# Fitting a nanobody to an anti-sigma factor antagonist

A surface that mixes exposed hydrocarbon with polar and acidic groups poses a chemical problem: a binder must cover the oily parts without stripping the polar ones of water and leaving them unpaired. The anti-sigma factor antagonist from an Aeromonadales bacterium presented such a site, built mostly from helices, to a 125-residue nanobody.

Target sequence: MGISVNISGDKKTATIKVNGRFDFSLHNEFRKSYKDVDMTSGQYLVDLSGTDYLDSSALGMLLLLKEQADSQSCSVKLTGFTDEIKEILVIASFDKIFTLG

Starting nanobody: QVQLVESGGGVVQTGDSLMLSCTVSGHISSDFALGWFRQTPRKQREFVAAIIVQIDTIIYGNSVKGRFTVSRDNAKNMVYLRMNSLKPEDTAVYFCAVLIFRRDSSGGTHARRYWGQGTQVTVSS

Folding the sequences together gives this model.
Amino acid sequence: MGISVNISGDKKTATIKVNGRFDFSLHNEFRKSYKDVDMTSGQYLVDLSGTDYLDSSALGMLLLLKEQADSQSCSVKLTGFTDEIKEILVIASFDKIFTLG
Amino acid sequence: QVQLVESGGGVVQTGDSLMLSCTVSGHISSDFALGWFRQTPRKQREFVAAIIVQIDTIIYGNSVKGRFTVSRDNAKNMVYLRMNSLKPEDTAVYFCAVLIFRRDSSGGTHARRYWGQGTQVTVSS
Repeated sequence: MGISVNISGDKKTATIKVNGRFDFSLHNEFRKSYKDVDMTSGQYLVDLSGTDYLDSSALGMLLLLKEQADSQSCSVKLTGFTDEIKEILVIASFDKIFTLG
Repeated sequence: QVQLVESGGGVVQTGDSLMLSCTVSGHISSDFALGWFRQTPRKQREFVAAIIVQIDTIIYGNSVKGRFTVSRDNAKNMVYLRMNSLKPEDTAVYFCAVLIFRRDSSGGTHARRYWGQGTQVTVSS
């Protein structure tokens, strides 16, 4: 499976781990990982350590998560990415939209 | 070779509307994203909006949400930014951009971003 999710015991952190290719094939699974998360003033942590590939669909999926997080007063942090993926994120100006860790 | 040309900038008053256009030409792969950014002399380039075609989604930056809209005319290879309720803080050079994804020969992923030359929008109080 491409997506795993873990909600911390205090319900302040939702960790979404992406495994394999981060592309359109994960669209439904990625949305399911956060759509029902009931969190206020917390953090979404997107762990990209299991992927070495992303495309325009992946960027869109991350932006949709950001939209929900904003409505919940939550932050979104992207972490674990390779240098190649970091360069794509920076080229897309995601360092201005997300926290990159 | 990909080229982007913005047009439609100008000087307007607070509260006015303005529509920017971007013509996208050249060979673009099927995996791309289109967007608008803006730049003032004293700040880094700020995200305004993006279209992610594969998931049929348009995303706006918080500072423009509710006031700006993006649309696309695929037949004309045109991208538009309609700006309503303009404020002096919207004064900037507006750039359209395309981000094109491809795989290299080793199977790695990379992206290349192309910018237009920009069009100036000035909003007077």

All structures and binding effects here were inferred by computation rather than measured. Residues are numbered sequentially along each chain, without an antibody numbering scheme. Each mutant was made from and compared with the reference, meaning the best design up to that point.

## The loops around target D55, S56 and S57

The binder edits D31→P and F32→R, in CDR1, were a likely setback for predicted binding. Binder D31 had hydrogen-bonded to the side chain and backbone of target S56, despite lying near the like charge of target D55, while binder F32 only grazed that serine. The mutant could not be placed reliably on the target. Proline cannot reproduce aspartate's hydrogen bonds, though either edit might also have distorted the loop.

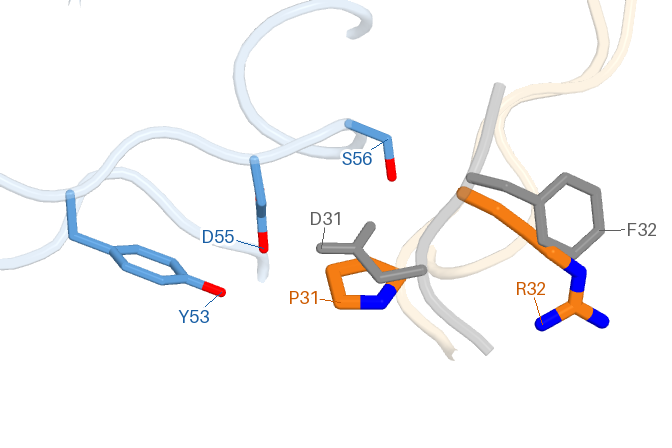
D31→P and F32→R beside target Y53, D55 and S56, with old side chains gray, new ones orange and target residues blue. Each close-up shows one of several predicted models, with close polar atoms joined by dashes; the description keeps to bonds found in a majority of the models.

In complex with the target, the CDR2 mutant carrying I55→T and I59→K was predicted to lose affinity. Binder I55 had rested against target F24, H27, S57 and G60, and binder I59 against target L63 and L64. No dependable pose emerged, but a hydroxyl and a charged amine were plausibly poor substitutes for hydrocarbon over these largely nonpolar patches.

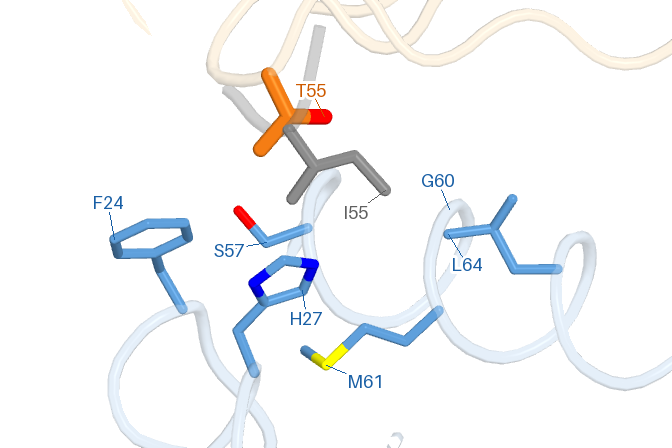
I55→T, overlaid on the earlier pose, near target F24, H27, S57 and G60.

The prediction for Q54→Y in CDR2 with A111→I in CDR3 was reduced affinity. Binder Q54 had hydrogen-bonded to target S57, and binder A111 had fitted against target I88. Both edits added bulk and may have caused crowding, although the mutant's placement was too uncertain to show it. The starting design remained the reference.

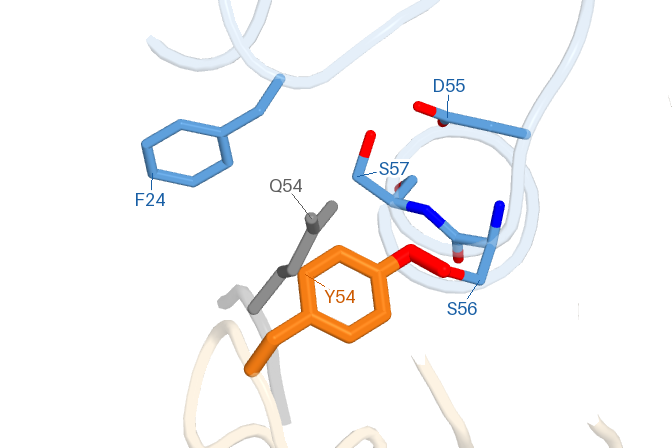
Q54→Y beside target F24, D55, S56 and S57.

Compared with the reference, F101→L and G108→R in CDR3 were predicted to enhance affinity greatly. The leucine kept phenylalanine's contacts with target D55 and S56 but no longer reached target L59 or I88. The arginine lay against target E84, where glycine had made no steady contact. A less bulky side chain and a positive charge beside an acid could each have helped, and both edits entered the reference.

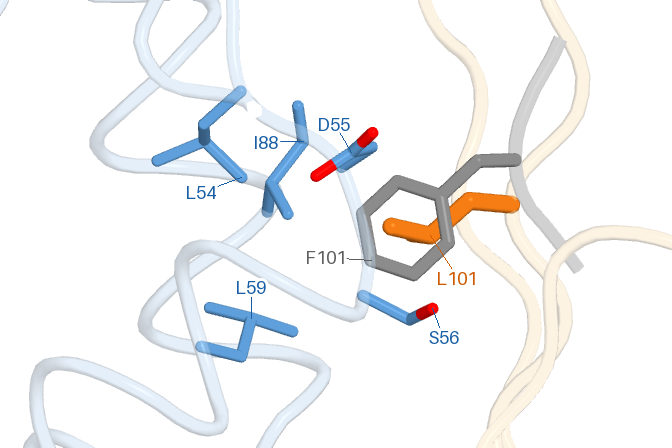
F101→L among target D55, S56, L59 and I88.

With A33→V in CDR1 and Q54→K in CDR2, modelled binding improved. Valine reached target S56, which alanine had not. Binder Q54 by now only brushed the surface, whereas lysine formed a salt bridge with target D55 and touched target S57. Filling a small gap and pairing a charge were both reasonable explanations, and the two edits were carried forward.

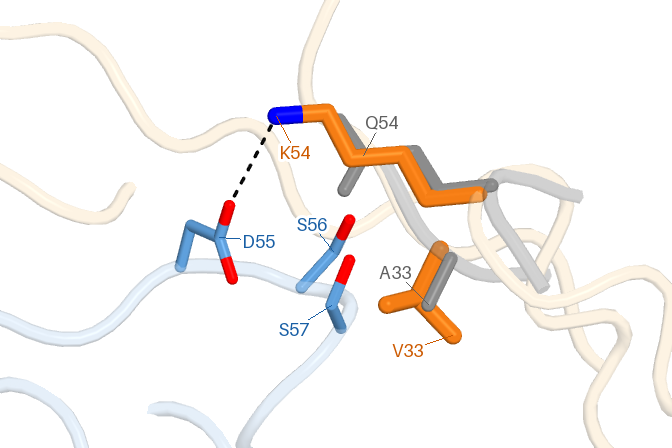
Q54→K and A33→V beside target D55, S56 and S57.

Once D31→G and L99→S were in the sequence, predicted affinity was lower. Glycine lost the hydrogen bonds to target S56. In CDR3, leucine had covered target I91 and A92, but serine touched only the former. The binder also adopted a different pose, so the cost could not be assigned to either local change.

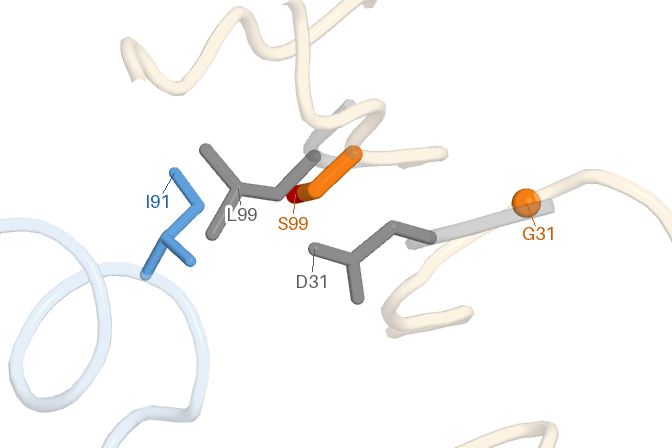
L99→S and D31→G with target I91, the old binder overlaid on the new pose.

## The central helix and its flanks

L101→T with R108→K was likely a major setback for computed affinity. Threonine hydrogen-bonded to target S56, while binder D31 shifted its own bonds from that serine to target S57. Lysine stayed against target E84 but lacked the salt bridge that arginine made to target E87 in the reference. The new hydroxyl may have merely displaced an existing partner, a reminder that a new hydrogen bond need not be a net gain.

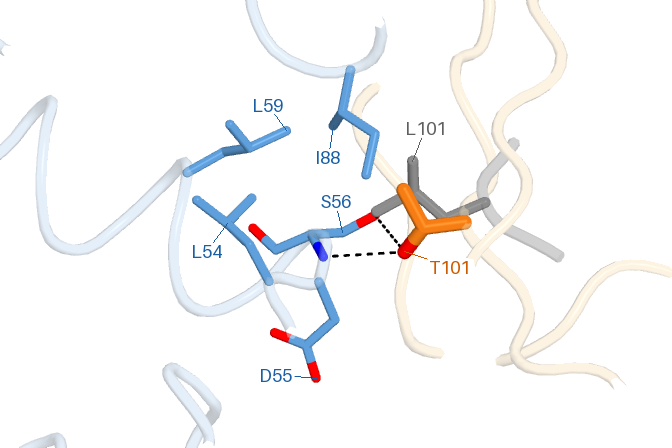
L101→T among target D55, S56, L59 and I88.

For the nanobody bound to its target, I52→R with R103→E was predicted to reduce affinity sharply. Binder I52, in CDR2, had sat on target G60, and binder R103, in CDR3, on target Y53. The mutant had no trustworthy pose. A helix glycine allows close approach, which probably left little room for a long, charged arginine.

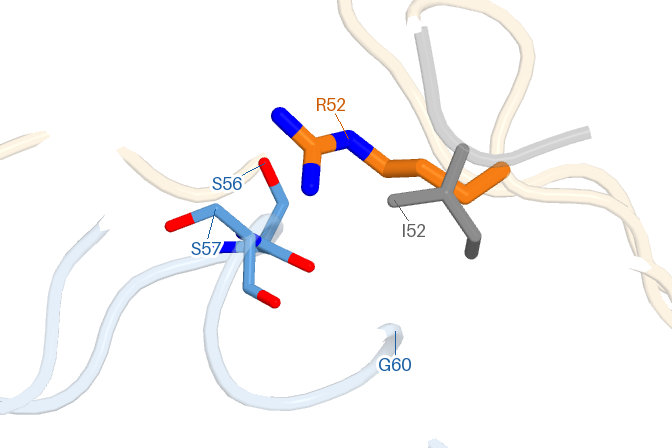
I52→R beside target S56, S57 and G60.

The computed verdict on T57→M in CDR2 with R113→M in CDR3 was higher affinity. Threonine had touched target L64, whereas binder M57 spanned target G60 and L64, suggesting better nonpolar coverage of the helix. Binder M113 gave up arginine's hydrogen bonds to the backbone of target I91 and A92 and scarcely met the surface. Meanwhile, framework residues N62 and K65 gained contact with target D70 and E67, respectively. Both edits joined the reference, their separate contributions unknown.

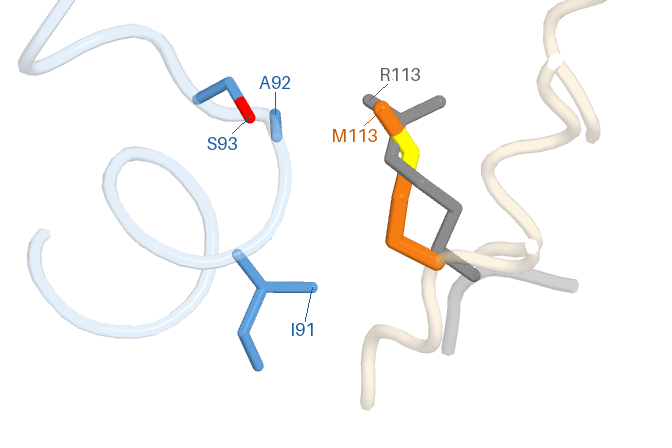
R113→M beside target I91, A92 and S93.

Relative to this new reference, F32→S and L101→W were predicted to reduce affinity greatly. Serine lost only a glancing contact with target S56. Tryptophan reached target L59, as the original phenylalanine had, but binder R103 came away from target Y53 and binder R108 stopped lying against target E84. The large ring may have pushed the rest of CDR3 out of place.

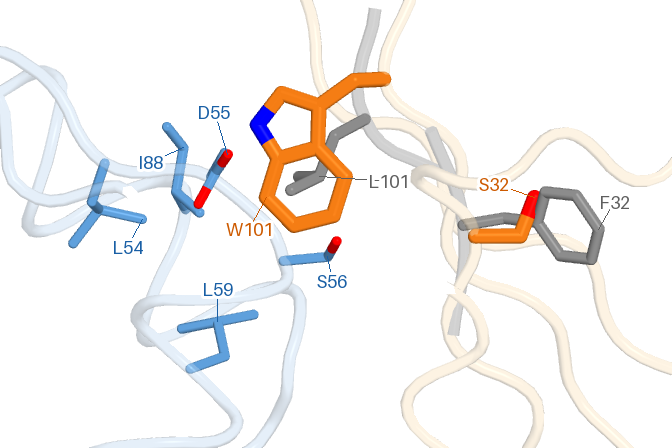
L101→W and F32→S with target D55, S56, L59 and I88.

With K54→H and T109→H, predicted binding weakened. Binder H54 exchanged the salt bridge to target D55 for a hydrogen bond to target S56. In CDR3, H109 kept threonine's interactions with target E84 and I88 and reached target Y53 and the backbone of target L54. These additions apparently did not repay the lost charge pair or the lost packing of binder R108 against target E84.

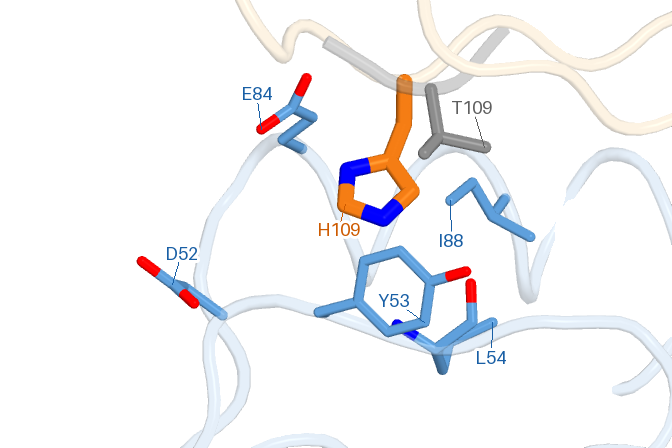
T109→H among target Y53, L54, E84 and I88.

Once D31→A and R108→L were introduced, expected affinity was much lower. The edits removed the groups that had hydrogen-bonded to target S56 and paired with target E87, and no reliable complex was found. Losing polar attachments on two loops at once was a plausible cause.

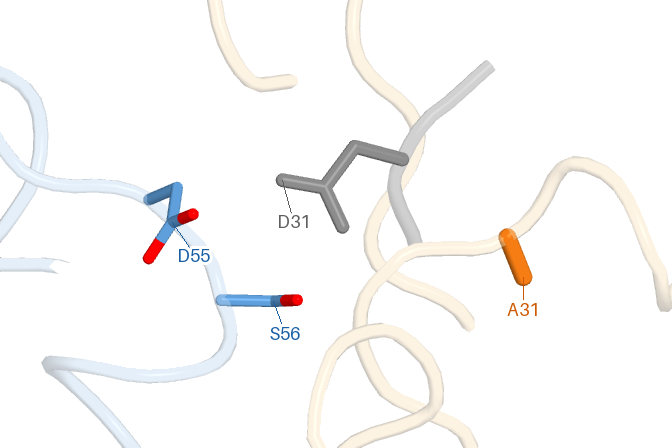
D31→A, overlaid on the earlier pose, beside target D55 and S56.

I52→L with R112→K was likely a large setback in the modelled complex. Isoleucine had touched target S56 and G60. Leucine retained only the glycine contact, which neighboring binder M57 lost. At binder position 112 in CDR3, both side chains merely skimmed target I91. Isoleucine's branching may have mattered, but such small contact changes did not fully explain so large a loss.

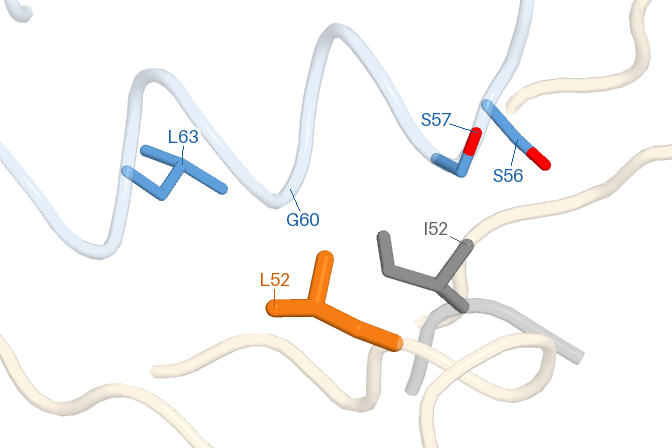
I52→L beside target S56, S57, G60 and L63.

In the complex, the mutant with D31→K and I55→W was predicted to bind far more weakly. Lysine removed the like-charge pairing with target D55, but also the carboxylate bonded to target S56. Tryptophan put a large ring where isoleucine had fitted against target F24 and S57. With the pose unresolved, lost bonding and crowding both remained possible.

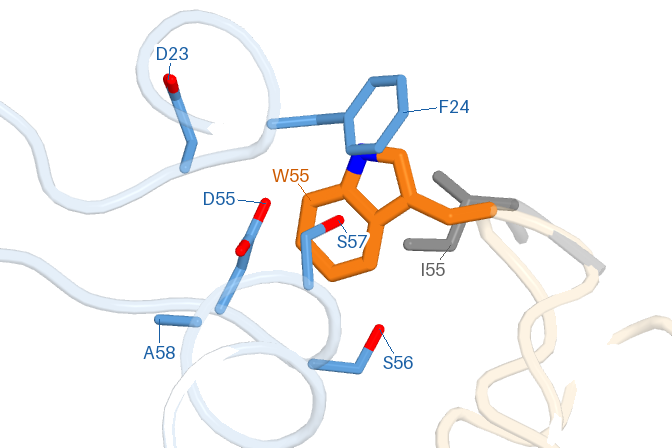
I55→W, overlaid on the earlier pose, near target F24, D55 and S57.

## The polar rim, from target E84 to S56

The prediction for R103→Y with R108→Q was roughly unchanged affinity. Tyrosine lay against target Y53 and D55 and removed a positive charge near target R21. Glutamine lost the salt bridge to target E87 and hardly reached target E84. Either a gain offset a loss or neither edit mattered much, and the reference was kept.

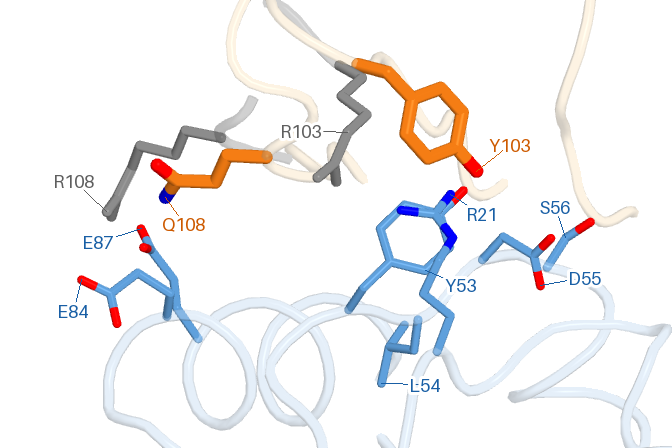
R103→Y and R108→Q with target R21, Y53, D55, E84 and E87.

Compared with the reference, M57→L and T109→Q were predicted to preserve affinity. Leucine covered target G60 and L64 as methionine had. Glutamine, like histidine before it, reached target Y53 and the backbone of target L54, while binder R108 again lost its packing against target E84. The exchange brought no evident benefit, and neither edit was adopted.

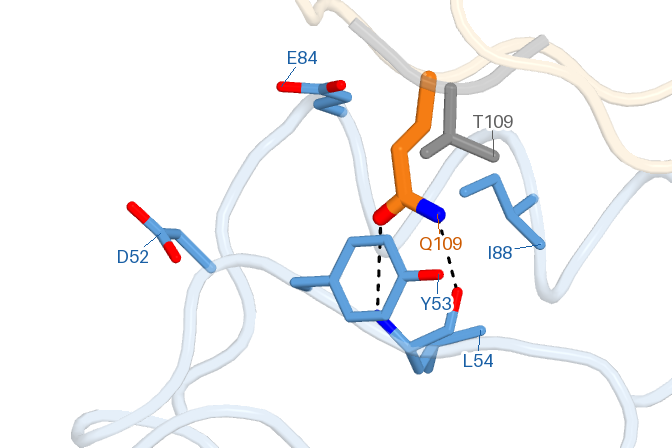
T109→Q among target Y53, L54, E84 and I88.

With D31→Q and V33→A, computed binding weakened severely. Both replaced CDR1 residues had engaged target S56, aspartate through a hydrogen bond and valine through packing. The mutant found no convincing pose, perhaps because a longer, neutral amide and a lone methyl group could not hold that serine in the same way.

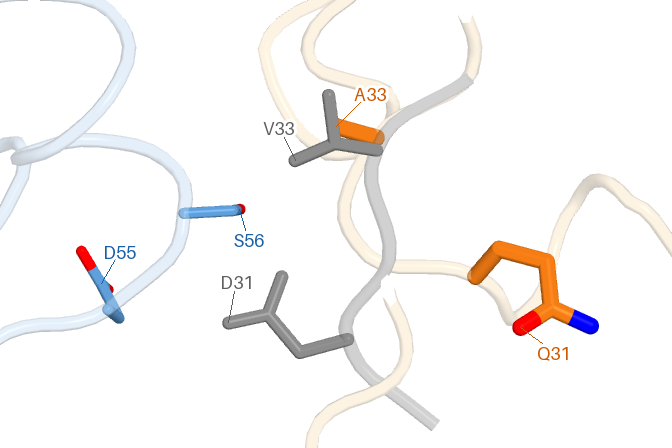
D31→Q and V33→A, overlaid on the earlier pose, beside target D55 and S56.

## The whole interface

The best design carried A33→V, Q54→K, T57→M, F101→L, G108→R and R113→M. It was predicted to bind far better than the starting nanobody, with a confidently modelled interface.

Final nanobody: QVQLVESGGGVVQTGDSLMLSCTVSGHISSDFVLGWFRQTPRKQREFVAAIIVKIDMIIYGNSVKGRFTVSRDNAKNMVYLRMNSLKPEDTAVYFCAVLILRRDSSGRTHARMYWGQGTQVTVSS

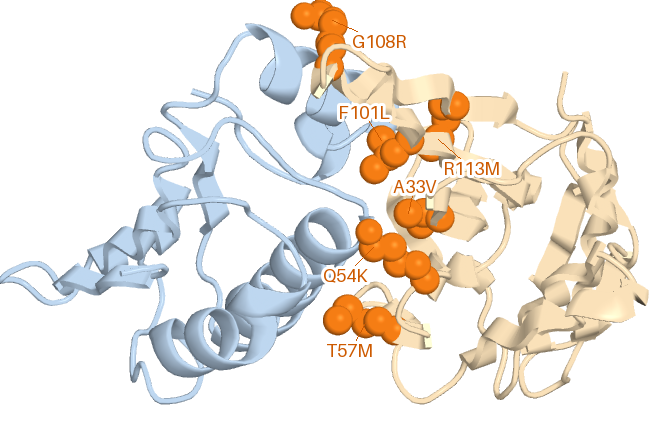
The final complex, with the target pale blue, the binder pale orange and side chains that differ from the start as orange spheres.

Because edits came in pairs, preferences at single positions remained inferences. Around target D55 and S56, the predictions favored a binder with aspartate at 31 for hydrogen bonding, lysine at 54 for a salt bridge, and moderate aliphatic side chains, valine at 33 and leucine at 101. Across target F24, G60, L63 and L64, they favored isoleucines at binder positions 52, 55 and 59, with methionine or leucine at 57. Binder R108 complemented target E84 and E87, although glutamine was tolerated there alongside R103→Y, and binder L99 and A111 covered the patch formed by target I88, I91 and A92.

The predictions disfavored every mutant that replaced binder D31, despite its acidic neighbor on the target. They also argued against aromatic or polar residues at binder position 101, and against changing the shape or polarity of the CDR2 isoleucines that met the target.